A tyrosine on a helix of the ferric uptake regulation protein from Bacteroidota stands at the centre of the site considered here. Arginines flank it on the same helix, and strands and an acidic loop complete the surface. All structures and outcomes that follow are the expectations of a structure prediction model, and real binding may differ.

The target sequence is: MGKRNTKSKQLVLDILESEPCALCHEEFQNRLQENVDRATIYRILNSFCEDGIIHRIISDEGKQYFALCKPCDGKDHNHFHFRCLKCKKVKCMTEEINVNLPGDYQIAGVNAFVSGYCPNCKEKEK

The starting minibinder, of 77 residues, is: HRYLKMEFLSELQALMSAVNVKEFDDKAEGKLAHKMYDVGERYAEIYKENGFSPQEVAEAFIIADEMLDAFVDYARQ

Modelled complex:
């Protein structure tokens, strides 16, 4: 088991716990510059995804964002992520999404990605 | 489409083939990892520019990570 970089793993986890938004790799790099190198950040994030600690969110442009997995007691199966096209922040929205499908389909979960302008950026552009 | 994916995999394999497995230590592992993720980043941009799906663009990093982990397991056995 790769137990190396325990300090680096804690630094990455601290950032994830301090931020309400999903974070891209560059945000970890900027905060951890000289403390954790870029390749180590990638490996830690991928390992956390494999271990179920965080989940990967893929934007409509293919950019990866990472957010802590909330305990799934069956409550968060239907949620969505919102990306602001101006400030580029990605937020995990708590509102439920209702998906209507023909009666032959069974939905096990919904993971929707929505793009637009957050309240702070809406005033400047549509 | 498929030839860009073949070039991507070929570049990753070339990086791993250049490694001296008998002298593979933590420093060499870090250098290889850095180079492989650089290739992954470059091909994610190439995929985006060539109309690959967002899932395929993200997979460039995942593939690089999986190949790196498999090589490390091989080199350290």
């Amino acid at each position: 088991m790769g137990k190396r970089n325990t300090k680096s793993k804690q630094l990455v986890l601290d950032i994830l716990e301090s931020e309400p938004c999903a974070l891209c790799h560059e945000e970890f790099q900027n905060r951890l510059q000289e403390n954790v190198d870029r390749a180590t950040i990638y490996r830690i994030l991928n390992s956390f995804c494999e271990d179920g600690i965080i989940h990967r969110i893929i934007s409509d442009e293919g950019k990866q964002y990472f957010a802590l997995c909330k305990p799934c007691d069956g409550k968060d199966h239907n949620h969505f992520h919102f990306r602001c096209l101006k400030c580029k922040k990605v937020k995990c929205m708590t509102e439920e999404i209702n998906v209507n499908l023909p009666g032959d389909y069974q939905i096990a979960g919904v993971n929707a990605f929505v793009s637009g302008y957050c309240p702070n950026c809406k005033e400047k552009e549509k | 489409h498929r030839y860009l994916k073949m070039e991507f995999l070929s570049e990753l394999q070339a990086l791993m083939s250049a490694v001296n497995v008998k002298e593979f230590d933590d420093k060499a592992e870090g250098k290889l990892a850095h180079k492989m993720y650089d290739v992954g980043e470059r091909y994610a941009e190439i995929y985006k520019e060539n109309g690959f799906s967002p899932q395929e663009v993200a997979e460039a990093f995942i593939i690089a990570d999986e190949m790196l982990d498999a090589f490390v397991d091989y080199a350290r056995q």

The binder lays its second and third helices across this tyrosine, Tyr42, and directs acidic side chains at the target's Arg38 and Arg43. Each mutant is made from and compared with the reference, meaning the best design so far, initially the starting sequence.

## Mutant 1: positions 41 and 69

Changing Glu41 to Asp in helix 2 and Asp69 to Glu in helix 3 leaves the ranking about the same. The shorter Asp41 keeps the salt bridge to target Arg38 and the hydrogen bond to target Tyr42, but no longer rests against the tyrosine. Glu69 still pairs with target Arg43 and escapes the like charge of target Glu50, while binder His34 gains contact with target Asp37. Small gains and losses may cancel, and the reference stands.

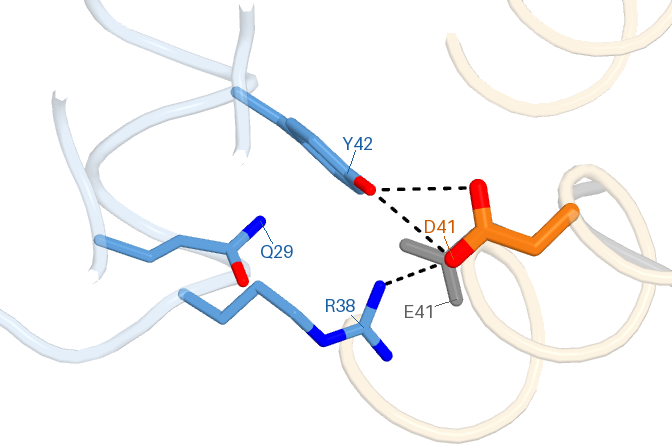
Glu41 to Asp beside target Arg38 and Tyr42, with the old side chain in gray, the new one in orange and target residues in blue. Throughout, dashed lines are the polar contacts of just the one model drawn; some don't hold up in repeat predictions, and the text doesn't count them.

## Mutant 2: position 54

With Pro54 to Val in helix 3, the design ranks worse. The proline lies against Asp60 in the target's acidic loop, whereas the mutant cannot be placed reliably. Proline restricts the backbone and often suits the start of a helix, a role that valine may fill poorly.

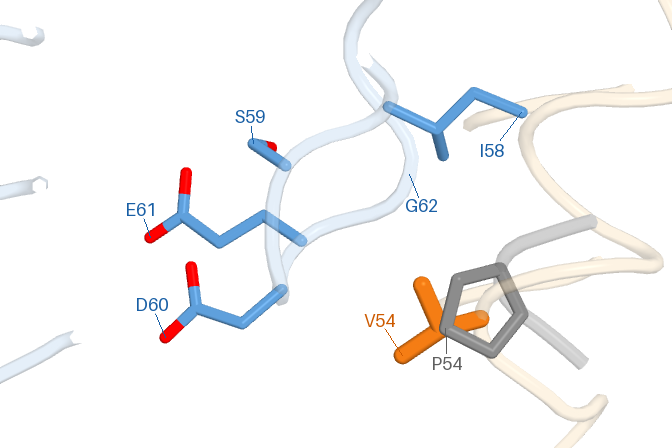
Pro54 to Val beside the target segment from Ile58 to Gly62.

## Mutant 3: positions 62 and 72

Predicted affinity is lower after Ile62 to Tyr and Val72 to Asp, both in helix 3. In the reference, Ile62 leans on target Arg56 and Val72 only grazes target Arg43. The mutant's position is uncertain. A bulky ring at 62 or a weaker helix former at 72 could be responsible.

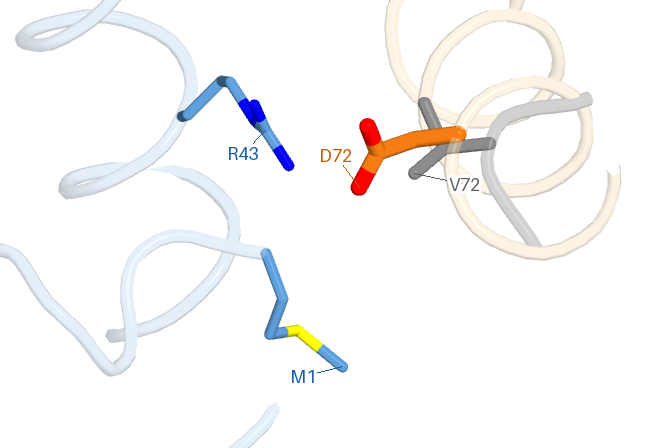
Val72 to Asp near target Met1 and Arg43.

## Mutant 4: positions 38 and 68

Asp38 to Gln in helix 2, combined with Leu68 to Gln in helix 3, is far inferior by the score. Binder Asp38 ordinarily forms a salt bridge with target Arg38, and Leu68 lies along target Arg43. Glutamine supplies neither the charge of the first nor the hydrophobic surface of the second, which may be why no dependable complex emerges.

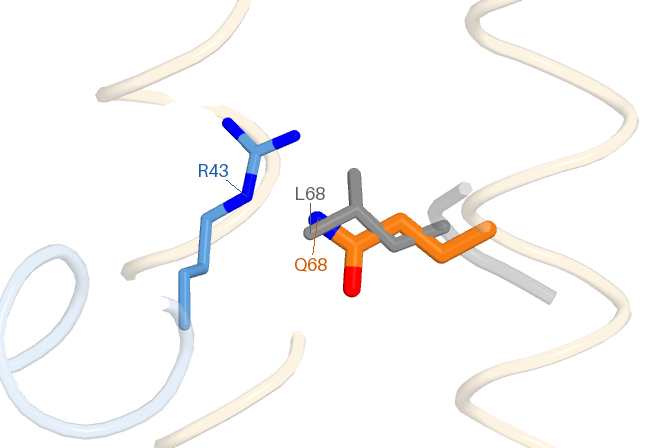
Leu68 to Gln beside target Arg43, with the mutant superimposed on the reference pose.

## Mutant 5: position 68

Leu68 to Tyr alone makes the design less likely to bind, by the model. Leucine's contact with target Arg43 gives way to an arrangement too uncertain to interpret. The aliphatic stem of that arginine plausibly accommodates leucine better than a large, rigid ring.

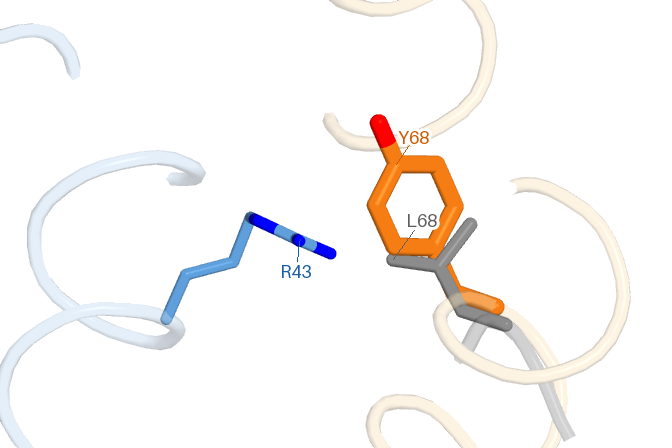
Leu68 to Tyr next to target Arg43.

## Mutant 6: positions 57 and 65

The helix 3 pair Val57 to Asn and Asp65 to Ser is predicted to bind more weakly. Val57 normally covers target Gly62, while Asp65 touches and hydrogen bonds to target Asn46. The new contacts cannot be assigned with confidence. Asparagine may be too polar for the close approach to glycine, or serine too small to fill its place.

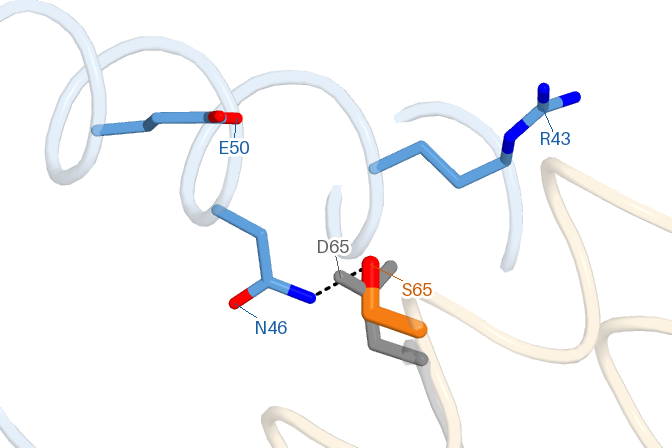
Asp65 to Ser among target Arg43, Asn46 and Glu50.

## Mutant 7: positions 58 and 65

Ala58 to Tyr with Asp65 to Asn ranks far worse. The binder's Ala58 fits against target Ile58 and Gln64, close enough for a backbone hydrogen bond to the latter. A tyrosine there could force the chains apart. However, the mutant has no well-defined placement, and it also loses the charge facing target Asn46, so the cause remains open.

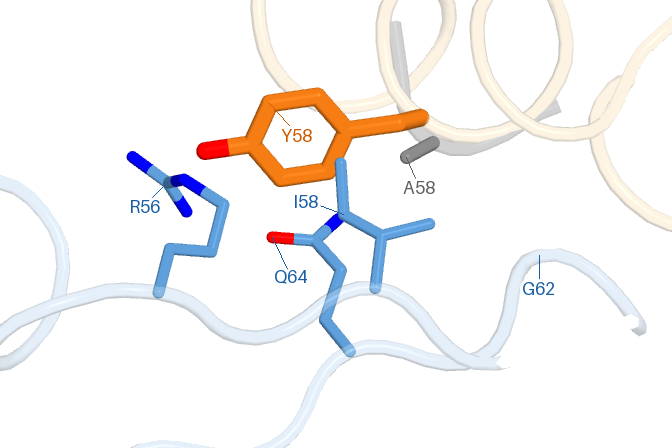
Ala58 to Tyr near target Ile58 and Gln64, with the mutant overlaid on the reference pose.

## Mutant 8: positions 41 and 68

When Glu41 to Arg accompanies Leu68 to Tyr, predicted affinity is far lower. The acid that pairs with target Arg38 becomes a base, the leucine on target Arg43 is replaced, and the model finds no convincing complex. Since Tyr68 alone costs less, Arg41 probably adds to the penalty, perhaps by repelling the target's Arg38.

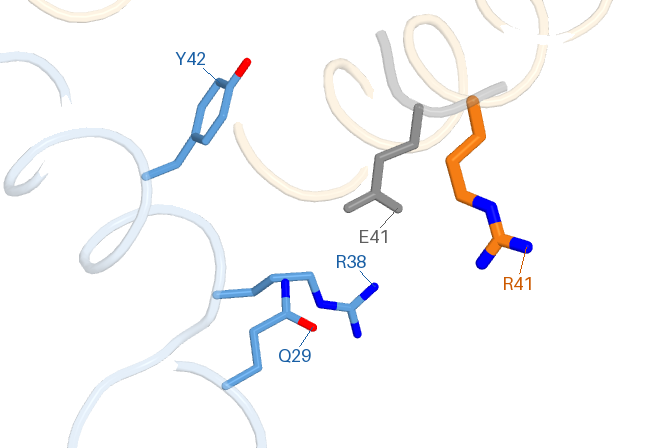
Glu41 to Arg with target Gln29, Arg38 and Tyr42.

## Mutant 9: positions 41 and 58

A design carrying Glu41 to Trp and Ala58 to Asn is much less likely to bind, by the model. Tryptophan brings uncharged bulk where glutamate meets target Arg38 and Tyr42, and asparagine enlarges the residue tucked against target Ile58 and Gln64. Crowding at either place is plausible, although the predicted geometry is too doubtful to show it.

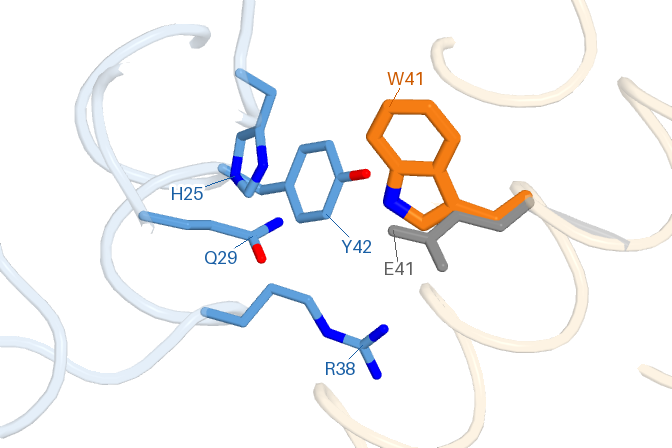
Glu41 to Trp near target Arg38 and Tyr42, with the mutant placed in the reference pose.

## Mutant 10: positions 37 and 61

Tyr37 to Val in helix 2 and Phe61 to Ser in helix 3 together rank better, and this mutant becomes the reference. Both original rings press on target Tyr42, and both smaller replacements still reach it. Val37 also keeps contact with target Ala39 while giving up target Arg43, and Ser61 adds a hydrogen bond to target Gln64. Less bulk around the tyrosine and the new polar contact may both help, though the substitutions are not tested separately.

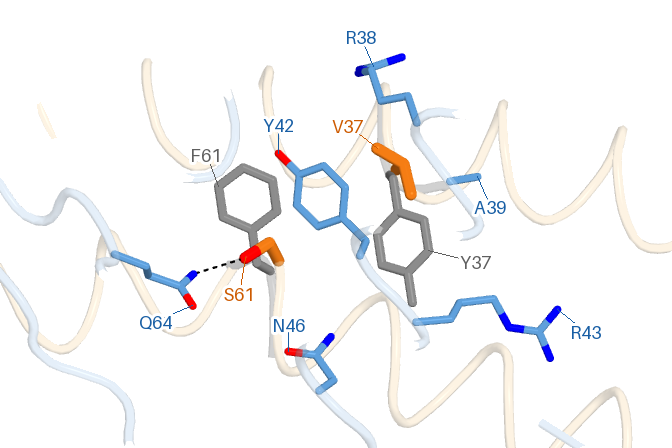
Tyr37 to Val and Phe61 to Ser around target Ala39, Tyr42, Arg43 and Gln64.

## Mutant 11: position 61

Ser61 to Thr is predicted to bind more tightly and is carried forward. Like serine, threonine touches target Tyr42 and hydrogen bonds to target Gln64, and its extra methyl group may improve the fit or steady the hydroxyl. Elsewhere, target Arg4 loses both its salt bridge with binder Asp26 and its proximity to the like-charged binder Arg76. The contacts alone do not settle the reason for the gain.

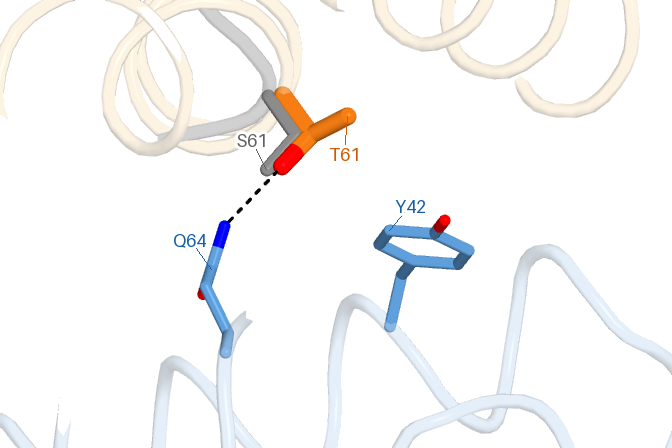
Ser61 to Thr with target Tyr42 and Gln64.

## Mutant 12: positions 29 and 69

Glu29 to Asp in helix 2, together with Asp69 to Glu, ranks far below the reference. Both original acids form salt bridges with target Arg43, and although charge is conserved, the binder no longer docks convincingly. Glu69 is tolerated in mutant 1, so the shorter reach of Asp29 is a suspect, but that comparison involves a different background.

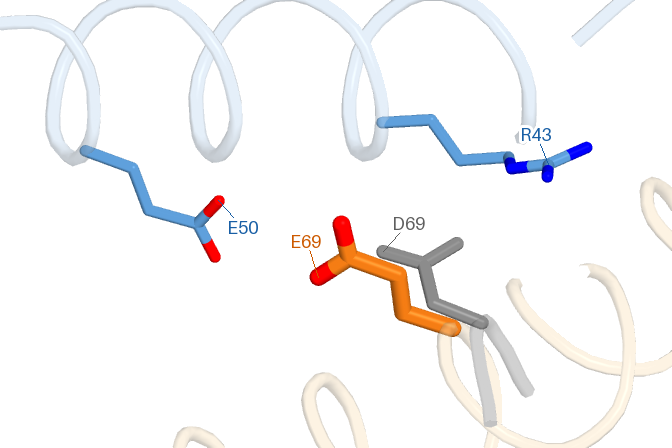
Asp69 to Glu near target Arg43 and Glu50, with the mutant aligned to the reference pose.

## Mutant 13: positions 41 and 68

Much weaker binding is predicted for Glu41 to Asp with Leu68 to Phe. The substitutions shorten the acid facing target Arg38 and Tyr42 and replace the leucine on target Arg43 with a ring, leaving the interface unresolved. Mutants 1 and 5 suggest that the ring is the greater burden, although Asp41 may contribute here.

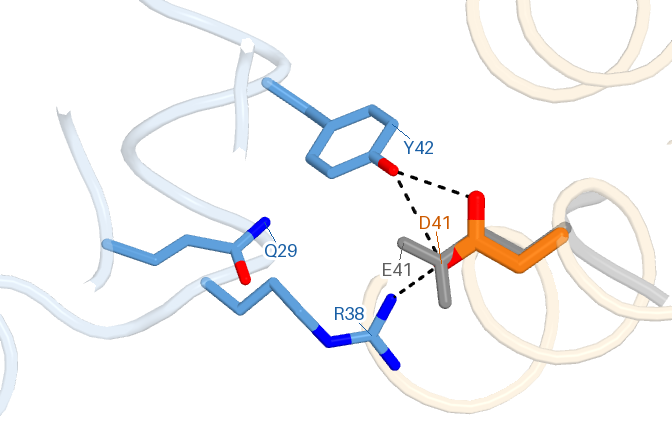
Glu41 to Asp alongside target Gln29, Arg38 and Tyr42.

## Mutant 14: position 33

Ala33 to Gln in helix 2 is far inferior by the score. Alanine merely brushes target Ala39, whereas glutamine lies against both Ala39 and Arg43 of the target. The added contact does not explain the decline. One possibility is that a long polar side chain intrudes where the helices need to approach closely.

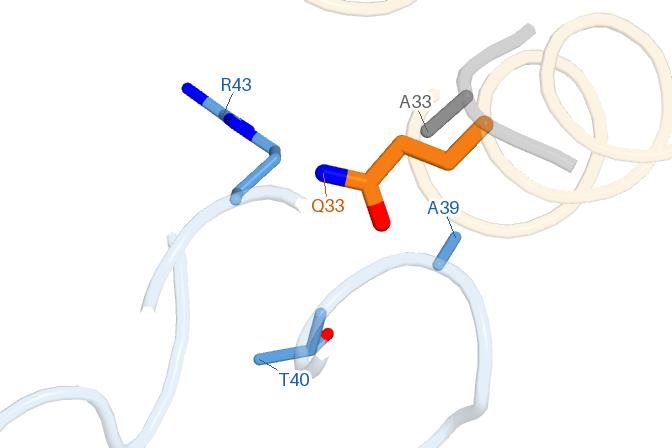
Ala33 to Gln opposite target Ala39, Thr40 and Arg43.

## Mutant 15: positions 22 and 65

Lys22 to Asp in a loop and Asp65 to Val in helix 3 give higher predicted affinity, and both enter the reference. Valine gives up the hydrogen bond to target Asn46 but keeps touching it, and extends its packing to target Tyr42 and Arg43. A nonpolar group seems to suit the ring and the arginine stem. The binder acid close to target Glu50 is now Glu66 instead of Asp69. Residue 22 has no lasting target contact in either form, yet its charge reversal may share in the gain.

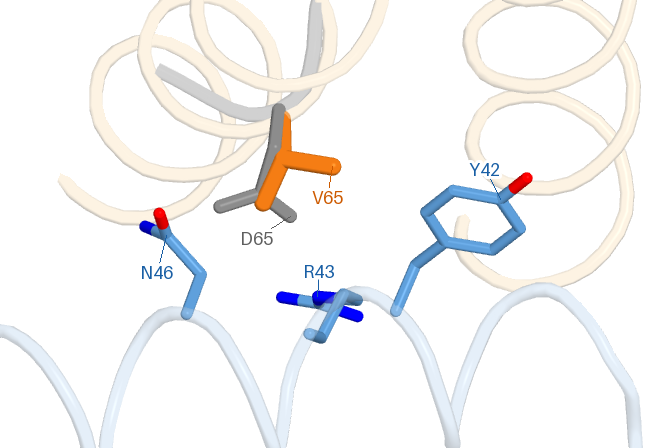
Asp65 to Val among target Tyr42, Arg43 and Asn46.

## Mutant 16: position 48

Lys48 to Asn in helix 2 ranks about level with the reference and is not retained. Lysine forms a salt bridge with target Glu61, which asparagine scarcely reaches. The ion pair appears to contribute little, as is common where water competes for the charges.

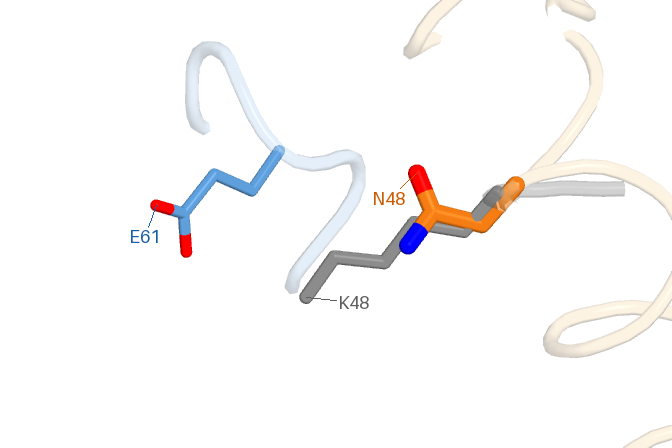
Lys48 to Asn beside target Glu61.

## Mutant 17: positions 41 and 48

After Glu41 to Gln and Lys48 to Ala, predicted affinity is essentially unchanged, and the reference is kept. Gln41 preserves the hydrogen bond to target Tyr42 but loses the packing there and the salt bridge to target Arg38, while Ala48 lets go of target Glu61. New salt bridges from binder Asp26 and Glu29 to target Arg4 may compensate, although binder Arg76 also approaches that positive charge.

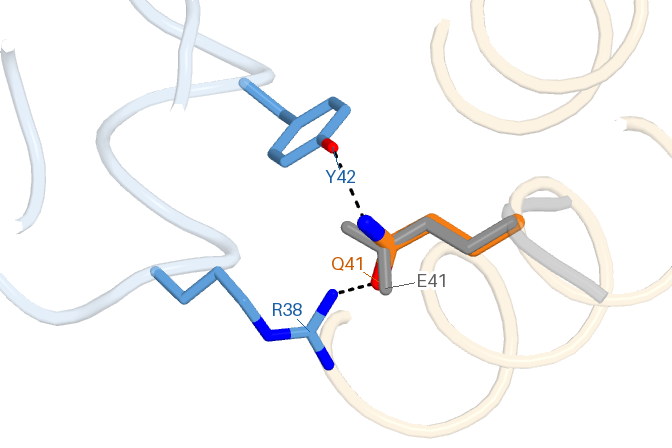
Glu41 to Gln with target Arg38 and Tyr42.

## Mutant 18: positions 3 and 34

Tyr3 to Glu in helix 1 and His34 to Asn in helix 2 leave the design about as likely to bind, by the model, and neither is adopted. Residue 3 makes no persistent contact with the target before or after. Asn34 trades histidine's hydrogen bond to target Arg38 for glancing contacts with target Asp37, Arg38 and Ala39, suggesting that this bond is dispensable.

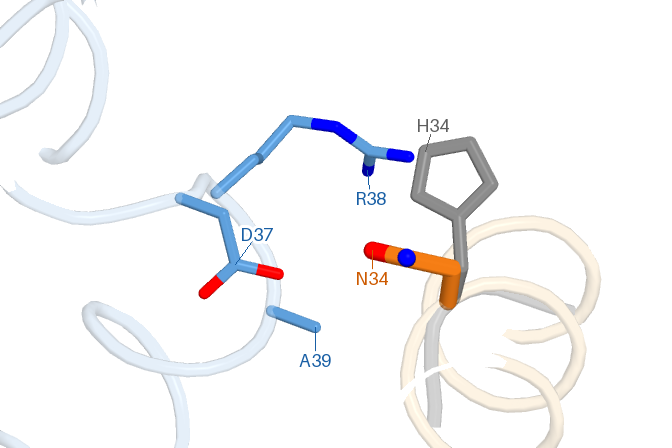
His34 to Asn near target Asp37, Arg38 and Ala39.

## What the predictions favor

The best design overall is mutant 15, which ranks far better than the start and has a confidently predicted interface. It differs from the start by Lys22 to Asp, Tyr37 to Val, Phe61 to Thr and Asp65 to Val.

Its sequence is: HRYLKMEFLSELQALMSAVNVDEFDDKAEGKLAHKMVDVGERYAEIYKENGFSPQEVAEATIIAVEMLDAFVDYARQ

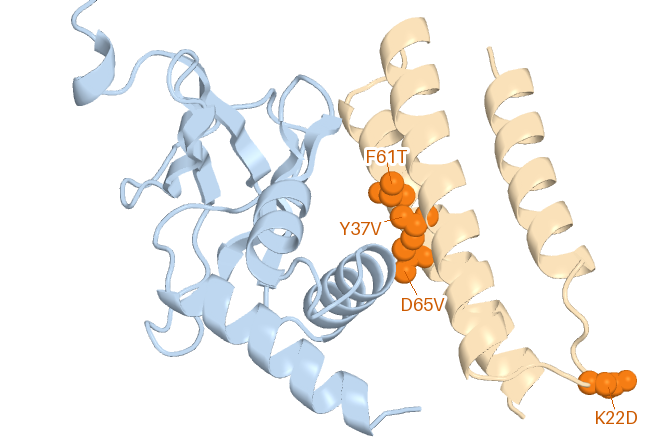
The whole final complex, with the target in pale blue, the binder in pale orange and the side chains that differ from the start as orange spheres.

The predictions favor compact side chains around the target's Tyr42: valines at binder positions 37 and 65, and a threonine at 61 that also hydrogen bonds to target Gln64. Beside this centre, binder Pro54, Val57, Ala58 and Ile62 offer a close-fitting nonpolar face to the target's strands and loop. Acids meet the arginines, with binder Asp38 and Glu41 on target Arg38, and binder Glu29 and Asp69 on target Arg43, against which binder Leu68 also rests. Binder positions 34 and 48 appear permissive, and 41 can accept Asp or Gln in some combinations, each keeping the hydrogen bond to target Tyr42.

Single substitutions in the binder argue against valine at 54, tyrosine at 68 and glutamine at 33. Paired substitutions, with less certainty about the cause, warn against enlarging Ala58, putting a basic or bulky residue at 41, shortening Glu29, neutralizing Asp38, or bringing polar groups to 57, 62 and 68. By the model, this target prefers a binder with modest, mostly nonpolar side chains at the centre, bordered by acids long enough to reach its arginines.